Engineer: The target is a MarR family transcriptional regulator from Limosilactobacillus.

Target sequence: MKSKRLPTQDYIGPQIKTLSILIEKKMNAQLVANGINLTGTQISILAFLYDHQKTVTQKEIELKFKISHPTVREIIRRLVALNVVETTTSDQDRRQILLMLSTQGQKFMKENLKIIQDPAKKMESRLRDNIRESDYEIFQQVLHQMINNLQ

Starting minibinder sequence: MSIADLSDEQLLAILRELAFEDLEDLARYVVNQGEDLPGIDIAELAEALEDDEIDEDARAARYRRLAVAFLDQNFRPYIPEEVLRQ

The two are predicted to dock like this:
Amino acid sequence: MKSKRLPTQDYIGPQIKTLSILIEKKMNAQLVANGINLTGTQISILAFLYDHQKTVTQKEIELKFKISHPTVREIIRRLVALNVVETTTSDQDRRQILLMLSTQGQKFMKENLKIIQDPAKKMESRLRDNIRESDYEIFQQVLHQMINNLQ
Amino acid sequence: MSIADLSDEQLLAILRELAFEDLEDLARYVVNQGEDLPGIDIAELAEALEDDEIDEDARAARYRRLAVAFLDQNFRPYIPEEVLRQ
């Protein structure tokens, strides 16, 4: 029996977006609780730079994370202000902005790698609460098929 | 009727059903996630979140434009016409 209609209750699209919002908000709260005052997106960019151990272009960040040029520029500005990222222009193409971890950013990632991974594991466990493993596996298969259907 | 015609109370009610406590919560999410919304300048929004001296009415107007743009881009097809025709 339906007691109240929400604009998003009848469709999977809004429910997936709401779940994504909740995941991000709770991940950020867990990072803060562990003393990390960076967002999940900022951490993901730092981790990407850390794994590459070299410079990457701003365009590579835009493509990897599917974020628009102006938004990536603002995120980078904030990371530079925190002294965890450095930027320079490319000698080959002055329109390209190159990013790398600063010395402080390298140290931060090295010292906090395990602490950064714990919130992700905790989130995966929380998502499974009161769900049978077989049901979760079926959900993952259905989700993958939905993603493929939108190609 | 469009999402822009909704009252602030109606906008906030919809946003709360989508897990946002208030308009500032939405603004922080958009800046943190880097969501690209038509007519929304992320740098300007980030400044509004951090600038204690910005005029309160100007901040509220920016947050309202953000809410409209966010709902219009992400949820417009899913909002029943009955809600929009008030």
């Amino acid at each position: 029996m339906k007691s109240k209609r929400l604009p998003t209750q009848d469709y999977i699209g809004p429910q997936i977006k709401t779940l994504s919002i909740l995941i991000e908000k709770k991940m950020n709260a867990q990072l803060v609780a562990n003393g990390i005052n960076l967002t999940g997106t900022q951490i993901s960019i730092l981790a990407f730079l850390y794994d590459h151990q070299k410079t990457v272009t701003q365009k590579e960040i835009e493509l990897k994370f599917k974020i628009s040029h102006p938004t990536v520029r603002e995120i980078i500005r904030r990371l530079v202000a925190l002294n965890v990222v450095e930027t320079t222009t490319s000698d080959q193409d002055r329109r390209q902005i190159l990013l790398m971890l600063s010395t402080q950013g390298q140290k931060f990632m090295k010292e906090n790698l395990k602490i950064i991974q714990d919130p992700a594991k905790k989130m995966e466990s929380r998502l499974r609460d009161n769900i049978r493993e077989s049901d979760y596996e079926i959900f993952q298969q259905v989700l993958h098929q939905m993603i493929n259907n939108l190609q | 009727m469009s999402i822009a015609d909704l009252s602030d109370e109606q906008l906030l009610a919809i946003l709360r059903e989508l897990a946002f406590e208030d308009l500032e919560d939405l603004a922080r999410y958009v800046v943190n996630q880097g969501e690209d919304l038509p007519g929304i300048d992320i740098a300007e929004l980030a400044e509004a979140l951090e600038d204690d001296e910005i005029d309160e009415d100007a901040r509220a107007a920016r947050y309202r434009r953000l809410a409209v743009a966010f709902l219009d881009q992400n949820f417009r097809p899913y909002i029943p016409e009955e809600v929009l025709r008030q």

Analyst: All structures and binding changes here are computed predictions, not laboratory measurements.

Engineer: How does the binder fare with Asp25→Glu in helix 2 and Glu35→Asp in the following loop?

Analyst: It ranks worse. The longer Glu25 keeps the salt bridge to target Lys25, while the shorter Asp35 loses the one to target Lys17. Both replacements preserve charge, so side-chain length may matter, but their effects can't be separated.

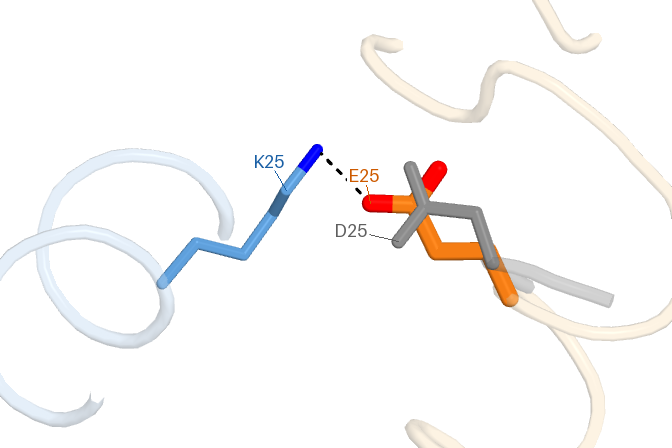
Asp25→Glu beside target Lys25, with the old side chain gray, the new one orange and target residues blue. Only one of the repeated predictions is pictured each time, with dashes for its possible hydrogen bonds; some don't hold up in repeat predictions, and the text doesn't count them.

Engineer: What about Phe20→Trp, in the loop after helix 1?

Analyst: That mutant ranks worse than the start. Phenylalanine rests against target Ile21, and tryptophan keeps that contact while also reaching target Lys25. The larger ring may fit less comfortably, though the contacts don't explain the drop.

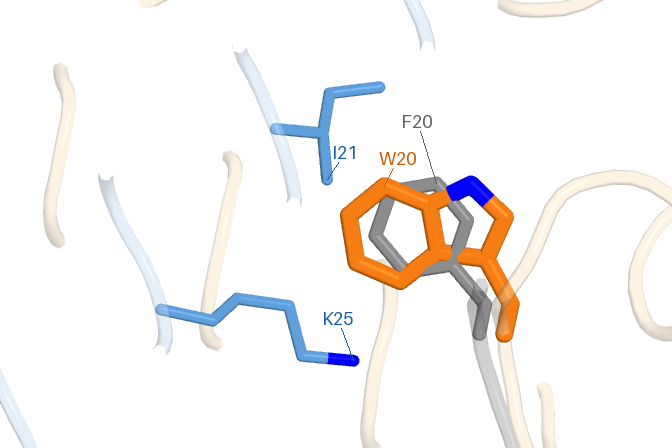
Phe20→Trp with target Ile21 and Lys25.

Engineer: And Asp36→Arg, in the loop between helices 2 and 3?

Analyst: The ranking is worse. Aspartate sits against target Ser68, whereas arginine finds no lasting partner, and binder Ile42 loses contact with target Glu74. A long, positive side chain probably can't use the spot that a short, negative one occupies.

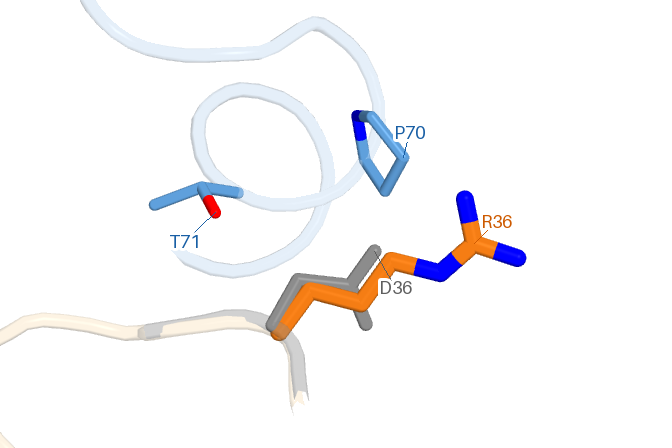
Asp36→Arg near target Pro70 and Thr71, with the old binder laid onto the new pose.

Engineer: What does Gly34→Met do in that loop?

Analyst: It ranks worse. Glycine grazes target Ile67, Thr71 and Ile75, but methionine holds no stable contact and the binder shifts. New hydrogen bonds form elsewhere, while binder Ile42 leaves target Thr71 and Glu74, and binder Glu35 loses its salt bridge. The loop may need glycine's small size or backbone freedom.

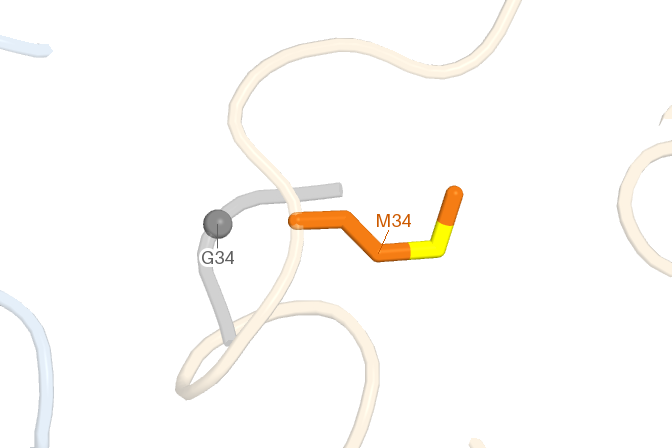
Gly34→Met, with the old binder superimposed on the new pose.

Engineer: How about Tyr29→Ala in helix 2?

Analyst: This one ranks worse. Tyrosine lies against target Ile21 and Glu24, and with only a methyl group there, the binder can't be placed reliably. That suggests the ring helps seat helix 2.

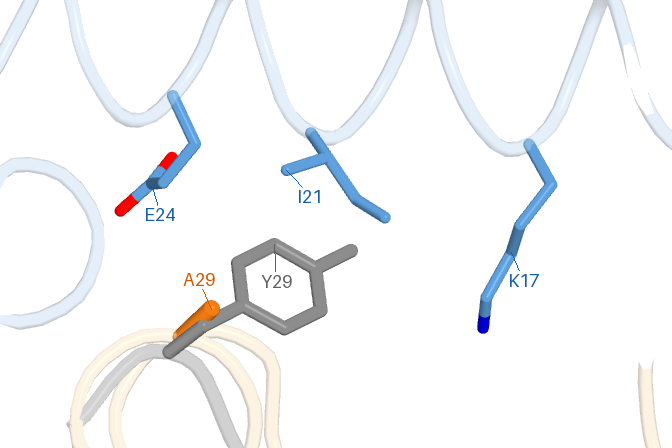
Tyr29→Ala with target Lys17, Ile21 and Glu24.

Engineer: And Tyr78→Leu in helix 4?

Analyst: It ranks about the same, so the start remains the best design so far. Leucine keeps tyrosine's contacts with target Tyr11 and Pro14 and adds target Pro7. This patch seems to accept a nonpolar side chain without an aromatic ring.

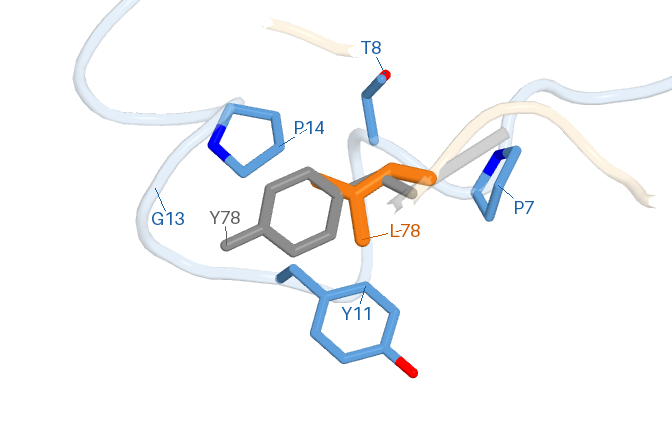
Tyr78→Leu among target Pro7, Tyr11 and Pro14.

Engineer: What happens with Arg76→Pro in the same helix?

Analyst: The ranking hardly moves, and the replacement isn't kept. Neither residue engages the target consistently. Binder Ala19 loses its contacts with target Leu22 and Lys25, and binder Tyr78 leaves target Tyr11, apparently at little cost.

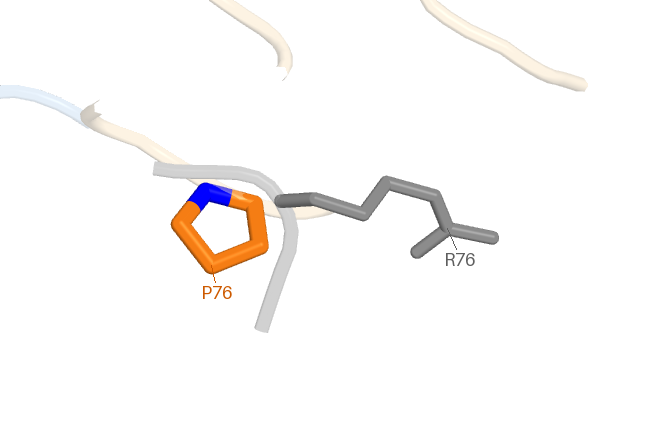
Arg76→Pro in the binder.

Engineer: Suppose Leu18→Arg in helix 1 comes with Phe70→His in helix 4.

Analyst: The pair ranks about level with the start and is set aside. Leucine and arginine both only brush the target, and histidine gives up phenylalanine's packing against target Lys17. Binder Glu35 loses its salt bridge, but binder Tyr29, Gln33 and Asn74 gain hydrogen bonds, so gains and losses may cancel.

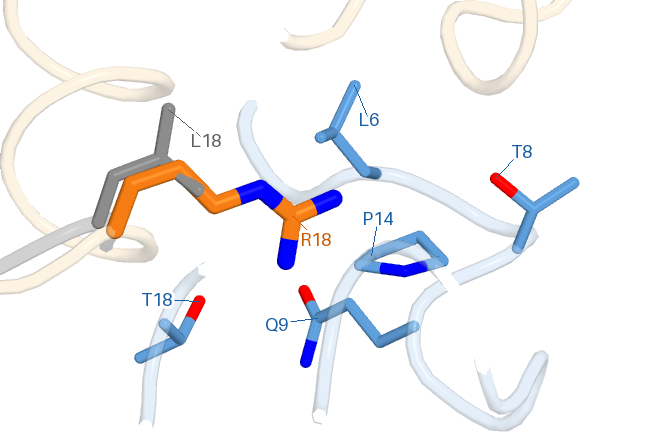
Leu18→Arg near target Leu6, Pro14 and Thr18.

Engineer: What about Phe75→Asp in helix 4?

Analyst: That ranks worse. The ring packs against target Thr8, Pro14 and Lys17, while aspartate makes no steady contact, even with the lysine. Binder Tyr78 also loses target Tyr11. The site appears to favor a broad nonpolar surface over a complementary charge.

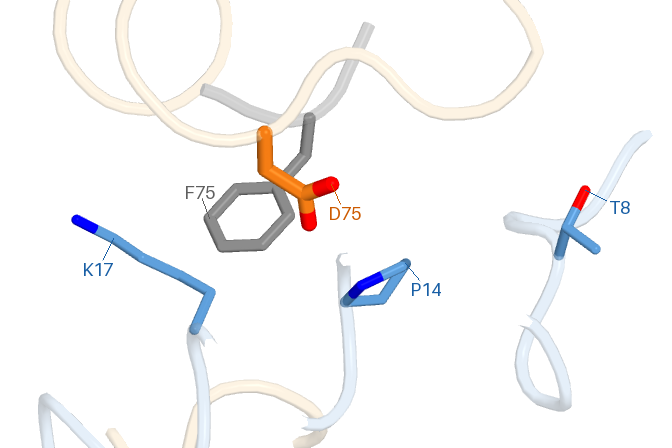
Phe75→Asp with target Thr8, Pro14 and Lys17.

Engineer: And Phe20→Trp combined with Glu50→Gly in helix 3?

Analyst: The mutant ranks worse. The original residues touch target Ile21 and form a salt bridge with target Arg78, respectively, but the new pose is too uncertain to read. Glycine removes a charge and can loosen a helix, yet Trp20 already does harm alone, so glycine's share is unclear.

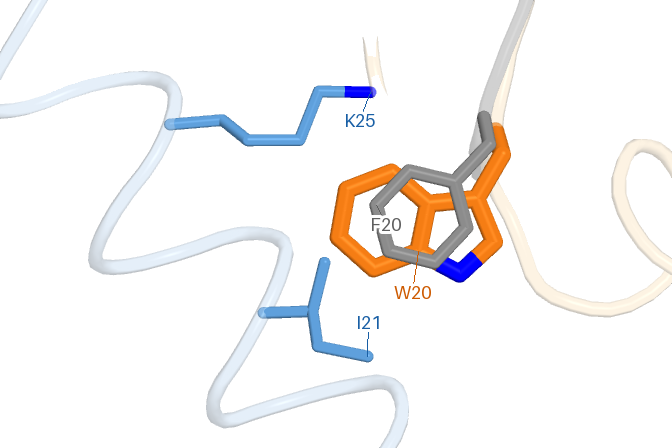
Phe20→Trp in the double mutant, with target Ile21 and Lys25.

Engineer: How does Ile42→Phe in helix 3 fare?

Analyst: It ranks far better and becomes the best design so far. Phenylalanine keeps isoleucine's contacts with target Thr71 and Glu74 and extends to target Ile75. Binder Asn32 gains packing against target Asn28 and hydrogen bonds to the backbone of target Gly40 and Thr41. The ring probably fills a partly nonpolar patch and helps settle helix 2. Binder Glu35 loses its salt bridge to target Lys17, which therefore looks dispensable.

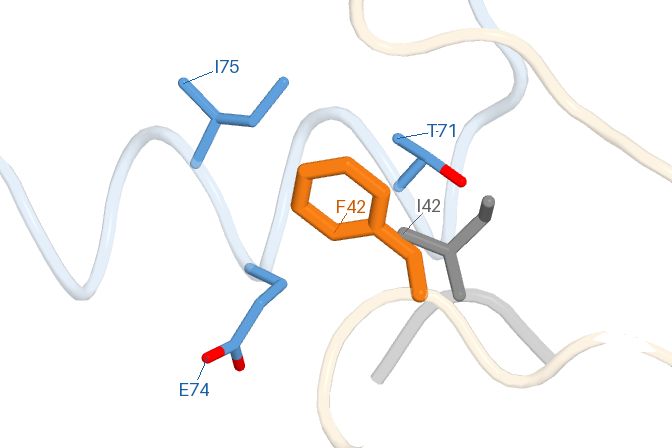
Ile42→Phe with target Thr71, Glu74 and Ile75.

Engineer: On that design, what do Phe42→Arg and Glu50→Gln do?

Analyst: Together they rank far worse. Arginine touches target Thr71 but loses Glu74 and Ile75, and neutral glutamine gives up the salt bridge to target Arg78. Lost packing, lost charge pairing or both could be responsible. Phe42 and Glu50 stay.

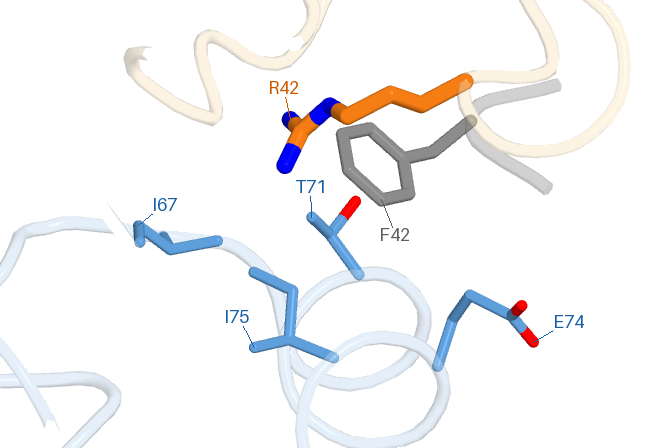
Phe42→Arg among target Ile67, Thr71, Glu74 and Ile75.

Engineer: What about Leu18→Tyr in helix 1 with Asn74→His in helix 4?

Analyst: This mutant ranks better, and both replacements join Phe42 in the best design so far. Where leucine only skims the target, tyrosine packs against target Leu6 and Pro14. Histidine stays against target Lys17 without asparagine's hydrogen bond, and the backbone of binder Gly34 gains a hydrogen bond to target Thr41. Covering nonpolar residues with tyrosine's ring is a plausible benefit, but neither replacement is tested alone.

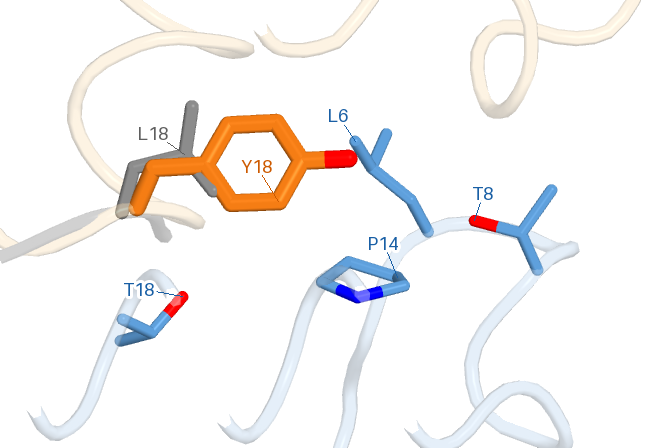
Leu18→Tyr with target Leu6, Thr8, Pro14 and Thr18.

Engineer: And Phe75→Leu with Glu82→Ile in helix 5?

Analyst: They rank worse and aren't kept. Leucine retains target Pro14 but loses Lys17. Isoleucine reaches target Pro7, where glutamate has no stable contact, while binder Pro80 loses that same partner. The Gly34 hydrogen bond also goes. Like the aspartate mutant, this fits a preference for a ring at binder position 75, though Ile82 may contribute.

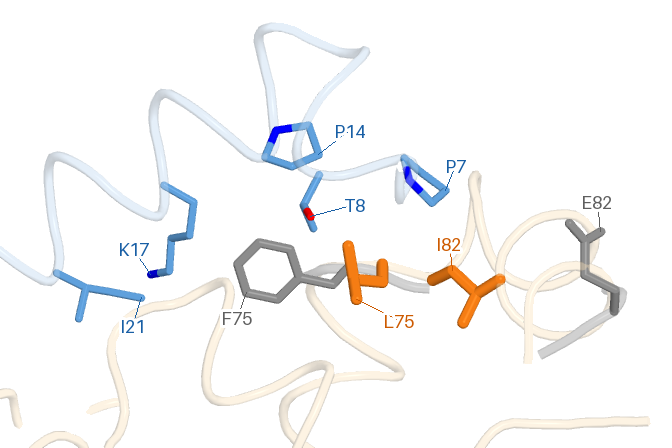
Phe75→Leu and Glu82→Ile with target Pro7, Pro14 and Lys17.

Engineer: How do the loop replacements Ala19→Val and Gly34→Ile fare?

Analyst: The ranking is far worse. Valine keeps alanine's contacts with target Leu22 and Lys25 and adds Thr18, while isoleucine packs against target Thr41, Ile67 and Ile75. However, backbone hydrogen bonds from binder positions 32, 33 and 34 to target Thr41 are lost. As with methionine, bulk at 34 may disturb the loop, although valine's effect isn't isolated.

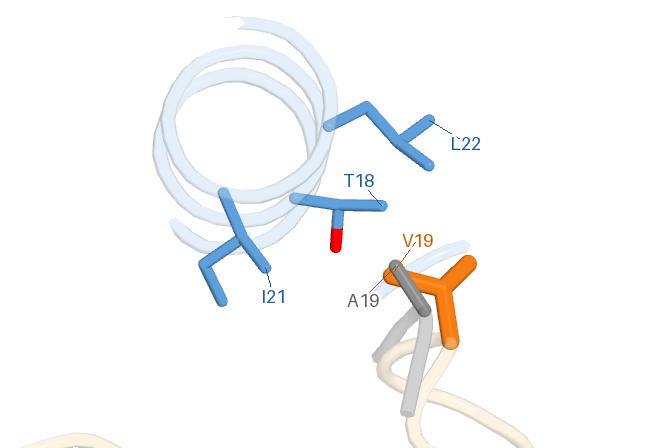
Ala19→Val with target Thr18, Ile21 and Leu22.

Engineer: What does Ala43→Arg in helix 3 do?

Analyst: It leaves the ranking essentially unchanged, so alanine stays. Both residues touch target Glu74. Arginine adds a salt bridge to it but also approaches the positive target Arg77, and that repulsion may offset the attraction.

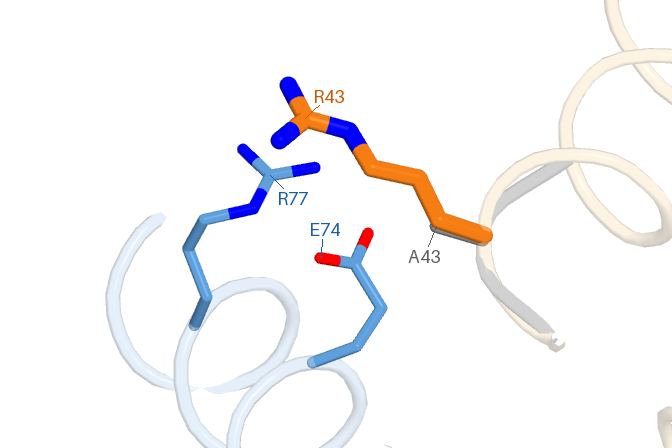
Ala43→Arg with target Glu74 and Arg77.

Engineer: And Asp36→Leu, in the loop before helix 3?

Analyst: That ranks far worse. In the best design so far, aspartate hydrogen-bonds to target Ser68 and Thr71, including the serine's backbone. Leucine's side chain can't form those bonds and merely grazes Thr71. Together with the arginine mutant, this suggests a need for a short hydrogen-bond acceptor.

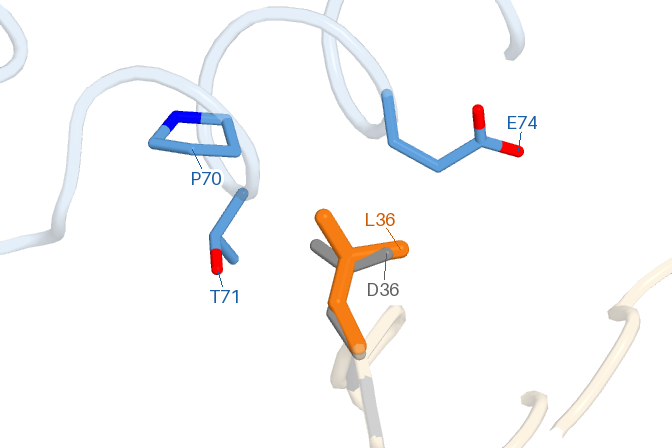
Asp36→Leu near target Pro70, Thr71 and Glu74, with the old binder laid onto the new pose.

Engineer: Which design is best overall?

Analyst: The one carrying Leu18→Tyr, Ile42→Phe and Asn74→His. It ranks far better than the start, and its interface is predicted with confidence.

Final sequence: MSIADLSDEQLLAILREYAFEDLEDLARYVVNQGEDLPGIDFAELAEALEDDEIDEDARAARYRRLAVAFLDQHFRPYIPEEVLRQ

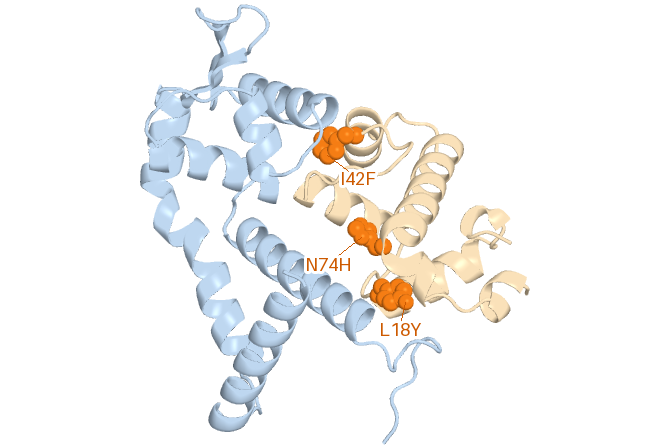
The final complex, with the target pale blue, the binder pale orange and side chains that differ from the start as orange spheres.

Engineer: What does this target want from a binder?

Analyst: The predictions favor aromatic packing, most clearly binder Phe42 against target Thr71, Glu74 and Ile75. They also favor binder Phe20 and Tyr29 on target Ile21, and binder Phe75 on target Pro14 and Lys17. Binder Tyr18 and His74 help as a pair around target Leu6, Pro14 and Lys17, while binder position 78 accepts tyrosine or leucine.

On the polar side, they favor binder Asp36 bonding to target Ser68 and Thr71, and the backbone of binder residues 32 to 34 lying against target Thr41, with glycine at 34. Binder Asp25 and Glu50 keep salt bridges to target Lys25 and Arg78, though neither is tested alone.

They argue against bulk at binder position 34, tryptophan at 20, removing the rings at 29, 42 or 75, and leucine or arginine at 36. Extra contacts alone don't ensure better predicted binding, especially when that loop's hydrogen bonds are lost in exchange.